Q: The target is the GGDEF domain of CdgI, a probable diguanylate cyclase from Escherichia coli.

Target sequence: KDFCVMLVDINQFKRINAQWGHRVGDKVLVSIVDIIQQSIRPDDILARLEGEVFGLLFTELNSAQAKIIAERMRKNVELLTGFSNRYDVPEQMTISIGTVFSTGDTRNISLVMTEADKALREAKSEGGNKVIIHHI

Starting minibinder: MSSREKLIVGFAYARRLAAENGVVPSNADEALEELGVTEEEYEETRREFRELLDELFGRRSEEEEEER

Computed backbone of the complex, before any changes:
Amino acid sequence: KDFCVMLVDINQFKRINAQWGHRVGDKVLVSIVDIIQQSIRPDDILARLEGEVFGLLFTELNSAQAKIIAERMRKNVELLTGFSNRYDVPEQMTISIGTVFSTGDTRNISLVMTEADKALREAKSEGGNKVIIHHI
Amino acid sequence: MSSREKLIVGFAYARRLAAENGVVPSNADEALEELGVTEEEYEETRREFRELLDELFGRRSEEEEEER
């Protein structure tokens, strides 16, 4: 009944493509997806929505768990593409995450997705590499 | 359909499109199958979700182009 939507944006992705080319940008996308996939459960749904924006849908969690998962995703991308150097990407990458947690059924996906996008924009406006969570 | 059910359909649709690129592995098809939506419900919801994505992220692409 409760569900959570997260929108993920790869910080500086246009610059990565401009500086290193699209083949390198594609490797970055695949790497970040792999890191995110390792950070979530098999039944959680991860989808590429547009360009470097990804969406996640979680249907069996509480808000504390949502916060933990979002922060784990953010931290893993930063660490595994940087200091850890586990991925063959040209530089450390970070992501911004806008999260909406819902405890009810609204029958209005526009409200859910728009609020998640607002949270994502807030994360980016605060400097990126950040999780913002809204409740509806 | 509930917002939760519509989002399952929408994300499954987006996942199928992304899978053609080999970028996103997922069990999204299983979630859609368990939901048991009719073909008509799937198509209606898919269109609603696609329009929403275009509205939300199509404008973002335009804004990024204008910033040059």

A: Every structure and effect on binding described here is computed rather than measured.

Q: The binder's loop residue Val24 touches target Leu46. Is the Val24Phe variant predicted to bind better, worse or the same as its parent, the starting design?

A: About the same, so the parent stays. The ring also reaches target Val33 and Ala47, apparently to little benefit.

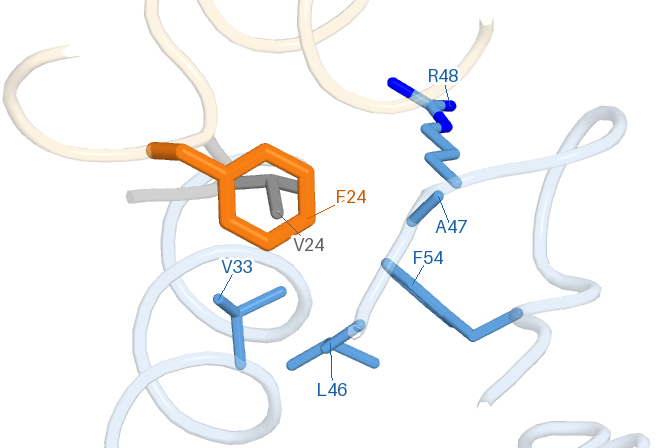
Val24Phe beside target Val33, Leu46 and Ala47, with the old side chain gray, the new one orange and target residues blue. In every panel, a dashed line is a polar contact in that particular model; the text goes by what most predictions agree on, which may be fewer bonds.

Q: In that loop, Val23 rests against target Phe54, and Asn27 grazes target Pro42. Does combining Val23Arg, Val24Phe and Asn27Ser make the association less stable?

A: Yes, far less stable in the prediction, and the binder has no reliable placement. Val24Phe was tolerated alone, so a charged Arg23 beside hydrophobic surface is a plausible cause, though it is not isolated.

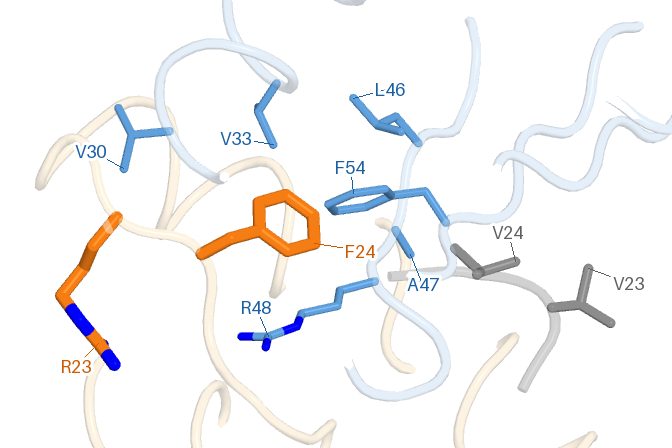
Val24Phe and Val23Arg near target Val33, Arg48 and Phe54, with the old binder overlaid on the new pose.

Q: Ser3 in helix 1 hydrogen-bonds to target Thr106 and the backbone of Arg107 and Asn108, while loop residue Pro25 meets target Gln37. Do Ser3Ala, Val23Leu and Pro25Thr make a weaker or stronger partner?

A: Far stronger, as modelled, and this becomes the parent. Ala3 sits against target Thr106 and Arg107, forming a backbone hydrogen bond with the former. Leu23 reaches target Val30, Val33 and Arg48 as well as Phe54, while Thr25 only brushes target Gln37. Fuller hydrophobic coverage may help, but no single replacement can take the credit.

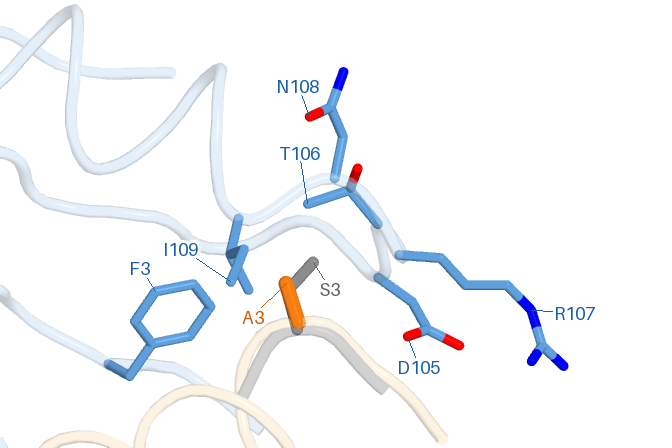
Ser3Ala beside target Thr106, Arg107 and Asn108.

Q: Arg4 in helix 1 contacts target Lys1, Phe3 and Thr59. Is Arg4Leu better, worse or the same for binding?

A: Predicted to be about the same, and it is not kept. Leucine trades target Lys1 for Leu57, seemingly an even exchange.

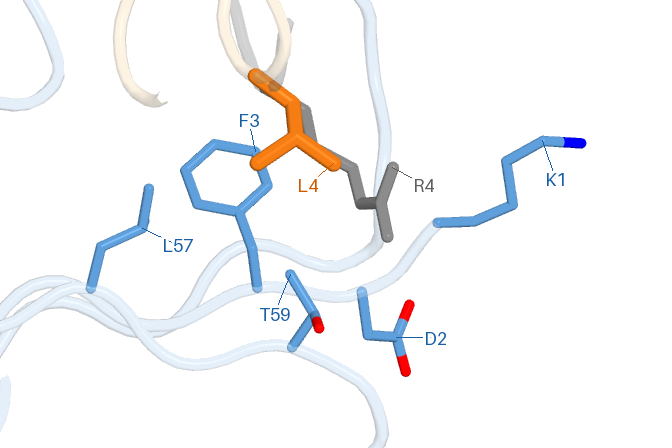
Arg4Leu among target Lys1, Phe3, Leu57 and Thr59.

Q: Phe49 in helix 3 lies against target Leu49 and Met113. Does Phe49Ala destabilize the association?

A: Yes, the computed association is much less stable, with no trustworthy pose. Removing the ring probably leaves a hydrophobic gap that a methyl group cannot fill. Phe49 stays.

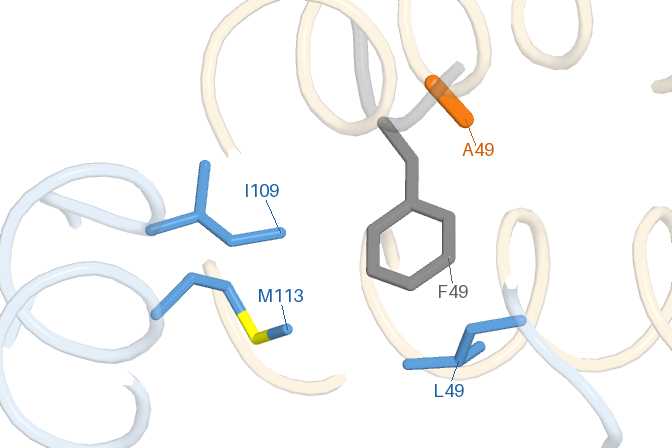
Phe49Ala facing target Leu49, Ile109 and Met113.

Q: Ala3 adjoins target Thr106 and Arg107. In helix 3, Leu53 touches target Leu49, and Arg60 lies near the similarly charged target Lys124. Is the variant with Ala3Asn, Leu53Ile and Arg60Tyr a weaker or stronger partner?

A: Weaker, the prediction suggests, so the parent stands. Asn3 hydrogen-bonds with target Asp105, Thr106 and Ile109, Ile53 still meets target Leu49, and Tyr60 finds no lasting contact. Meanwhile, Leu23 loses target Val33 and Phe54, and Leu52 loses target Met113. The added hydrogen bonds may not repay that lost packing.

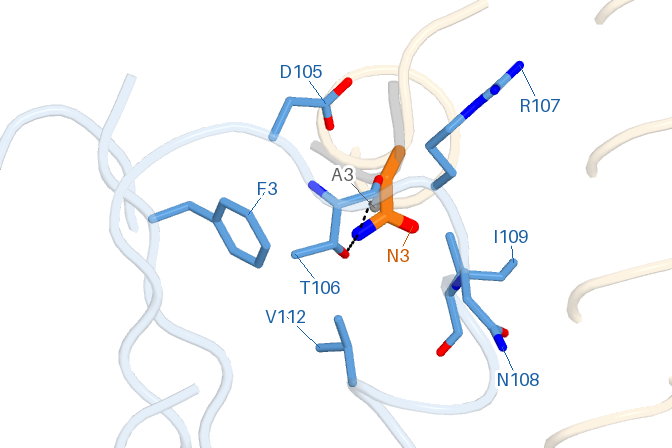
Ala3Asn beside target Asp105, Thr106, Arg107 and Ile109.

Q: Arg4 lies by target Phe3, its helix neighbor Lys6 touches target Ile109, and Leu23 covers the patch around target Phe54. With Arg4Trp, Lys6Phe and Leu23His, is binding better, worse or the same?

A: Predicted to be far worse, so none is kept. Trp4 adds target Leu57 and Phe58, and Phe6 retains target Ile109, but His23 exchanges its hydrophobic contacts for a hydrogen bond to target Arg48. Binder Leu7 and Ile8 also lose contacts. Histidine may be too polar for its patch, or the bulky rings may displace helix 1.

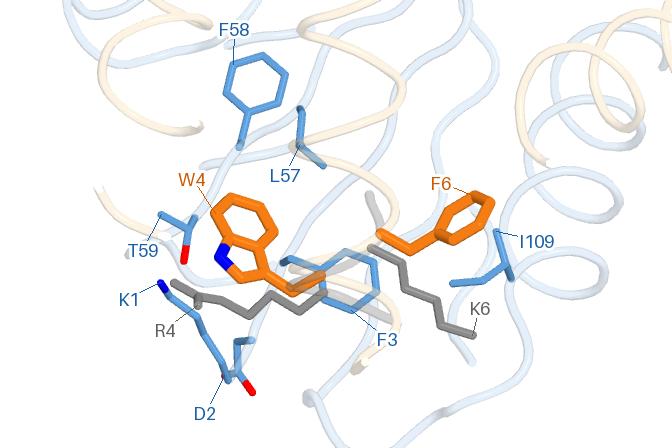
Arg4Trp and Lys6Phe near target Phe3, Leu57, Phe58 and Ile109.

Q: Back at Leu53, which leans on target Leu49, does Leu53Phe alone make the association less stable?

A: Yes, modelled stability falls sharply, and the binder's position becomes uncertain. The rigid ring is probably too large for a space that suits leucine, which stays.

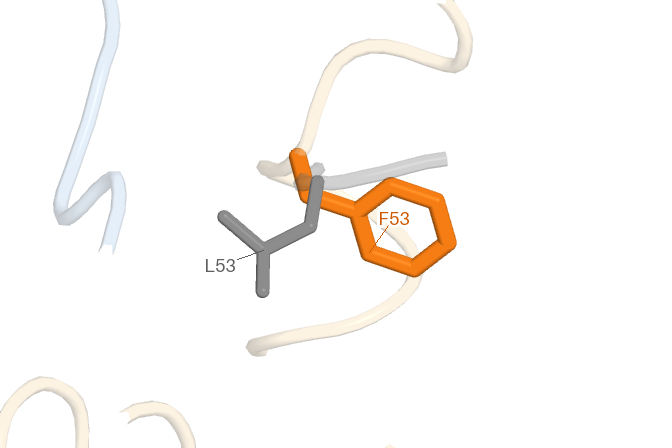
Leu53Phe with the old binder overlaid on the new pose and no target residue near enough to draw.

Q: Ala14 in helix 1 only skims target Ala47, Arg48 and Leu49. Is Ala14Met a weaker or stronger partner?

A: Stronger, by prediction, and it becomes the parent. Met14 settles against target Leu49, although binder Phe49 loses that contact. The longer, flexible side chain likely fills space that alanine leaves open.

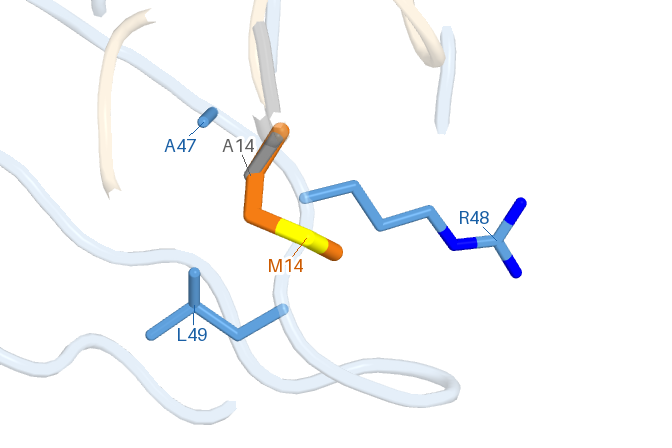
Ala14Met beside target Ala47, Arg48 and Leu49.

Q: Arg15 in helix 1 hydrogen-bonds to target Gln37 and the Leu46 backbone. Loop residue Asn27 has no steady partner, and Ala31 in helix 2 grazes target Ile45. Are Arg15Ser, Asn27Met and Ala31His together better, worse or the same?

A: About the same in the prediction, leaving the parent unchanged. Ser15 keeps the backbone bond and touches target Ala47, but loses Gln37. Met27 brushes target Pro42 and Asp43, while His31 bonds to the target's Asp43 backbone and rests on Ile45. Gains and losses may cancel.

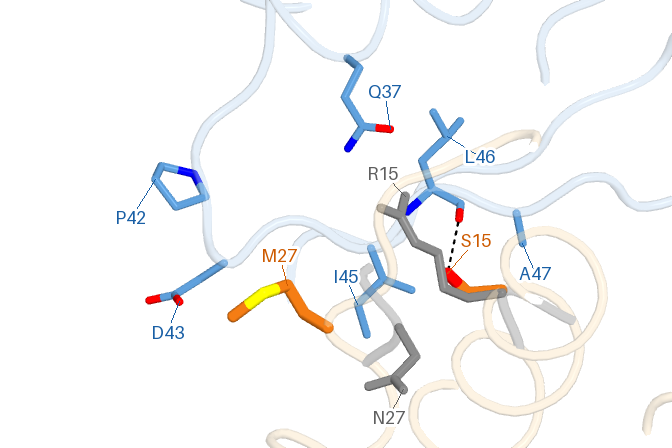
Arg15Ser and Asn27Met near target Gln37, Pro42, Asp43 and Leu46.

Q: Arg4 sits near the positive target Lys1, Ala31 skims target Ile45, and Glu66 in the tail grazes target Lys14. Do Arg4Leu, Ala31His and Glu66Ala make the association less stable?

A: No, it is predicted to become more stable, and all three carry forward. Leu4 contacts target Phe3, Leu57 and Thr59, His31 again engages target Asp43 and Ile45, and Ala66 makes no lasting contact. Reduced repulsion and an added hydrogen bond may help, but Arg4Leu and Ala31His each appeared in a neutral variant, so the cause is unresolved.

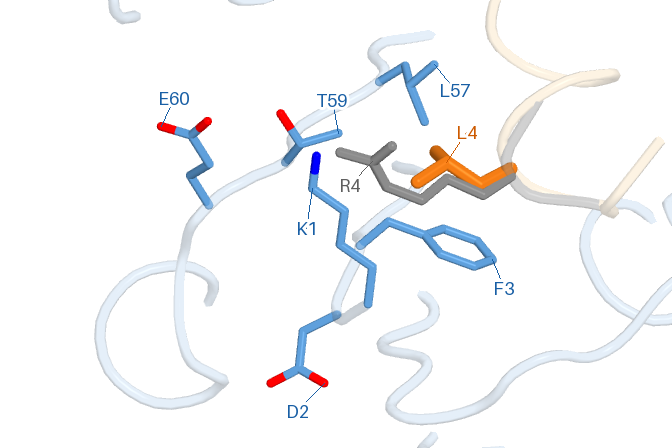
Arg4Leu beside target Lys1, Phe3, Leu57 and Thr59.

Q: Met14 touches target Leu49, Arg15 bonds to target Gln37 and Leu46, and Arg60 remains near target Lys124. Do Met14Ala, Arg15Asn and Arg60Ser give a weaker or stronger partner?

A: Weaker, as computed, so they are dropped. Ala14 hardly reaches the target, Asn15 keeps only the bond to target Leu46, and Ser60 has no steady contact. Losing methionine is a likely contributor, since adding it alone helped.

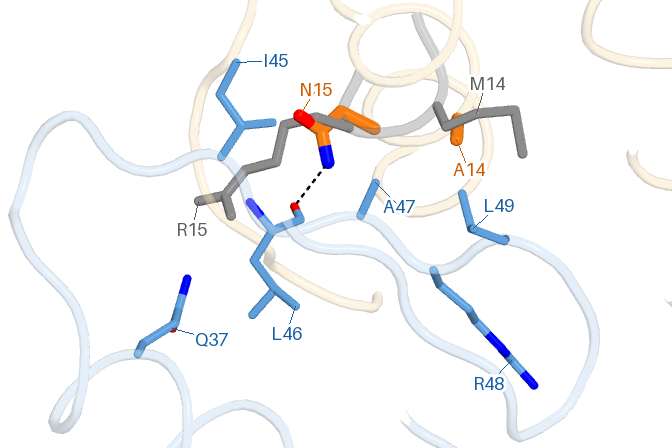
Arg15Asn and Met14Ala near target Gln37, Leu46 and Leu49.

Q: Ala3 adjoins target Thr106, Leu4 meets target Phe3, Leu57 and Thr59, and Arg15 retains its hydrogen bonds. Is the variant with Ala3Ser, Leu4Lys and Arg15Ser better, worse or the same?

A: Predicted binding is about the same, and the parent stays. Ser3 bonds to the target backbone at Thr106 and Asn108, Lys4 loses target Leu57, and Ser15 holds the target's Leu46 backbone. These positions seem to tolerate polar side chains.

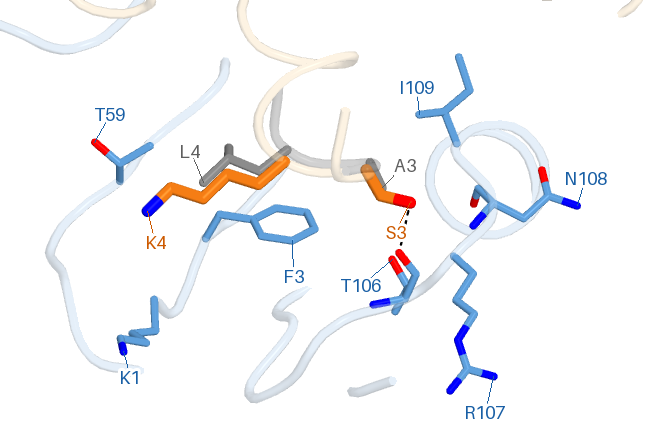
Ala3Ser and Leu4Lys near target Phe3, Thr59, Thr106 and Asn108.

Q: Leu23 now spans target Leu29, Val30, Val33, Arg48 and Phe54, His31 engages target Asp43 and Ile45, and Arg15 is unchanged. Do Arg15Asn, Leu23Val and His31Ile destabilize the association?

A: No, modelled stability is about the same, and the parent is retained. Asn15 keeps only target Leu46, Val23 only target Phe54, and Ile31 only target Ile45. New hydrogen bonds from Thr25 to target Gln37 may compensate, but the contacts do not fully explain this tolerance.

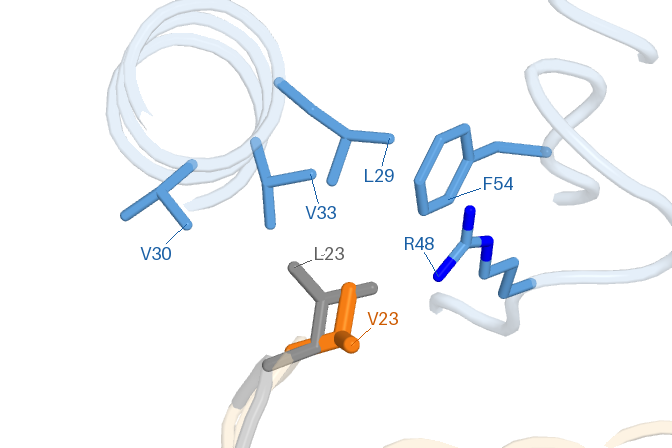
Leu23Val facing target Leu29, Val30, Val33, Arg48 and Phe54.

Q: Which design is best overall?

A: The one carrying Ser3Ala, Arg4Leu, Ala14Met, Val23Leu, Pro25Thr, Ala31His and Glu66Ala. It is predicted to bind far better than the start, with a confidently modelled interface.

Final sequence: MSALEKLIVGFAYMRRLAAENGLVTSNADEHLEELGVTEEEYEETRREFRELLDELFGRRSEEEEAER

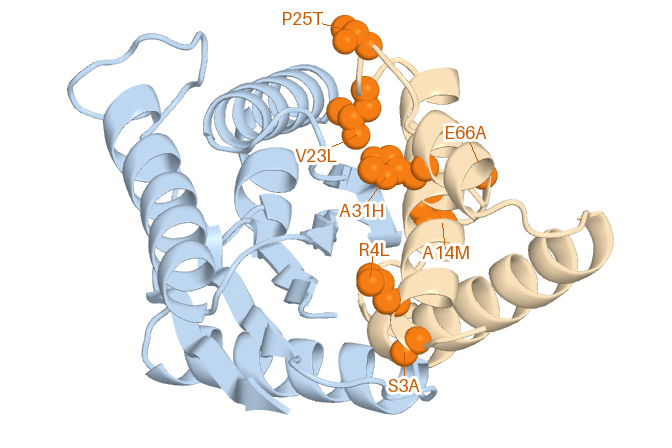
The final complex, with the target pale blue, the binder pale orange and side chains that differ from the start as orange spheres.

Q: What does this target want from a binder?

A: The predictions favor a closely fitted hydrophobic face. Binder Leu7, Ile8 and Phe11 cover target Leu57 and its surroundings, while Leu52, Leu56 and Phe57 line the region around target Met113 and Leu49, though none of these was varied. The clearest preferences are a large hydrophobic residue such as phenylalanine at binder position 49, leucine at 53 and methionine at 14.

Binder position 23 appears to suit leucine or valine, while 3, 4, 15, 24 and 31 accept some variety. The predictions argue against alanine at 49, phenylalanine at 53 and, less certainly, arginine or histidine at 23 or hydrogen bonds gained at the expense of hydrophobic packing.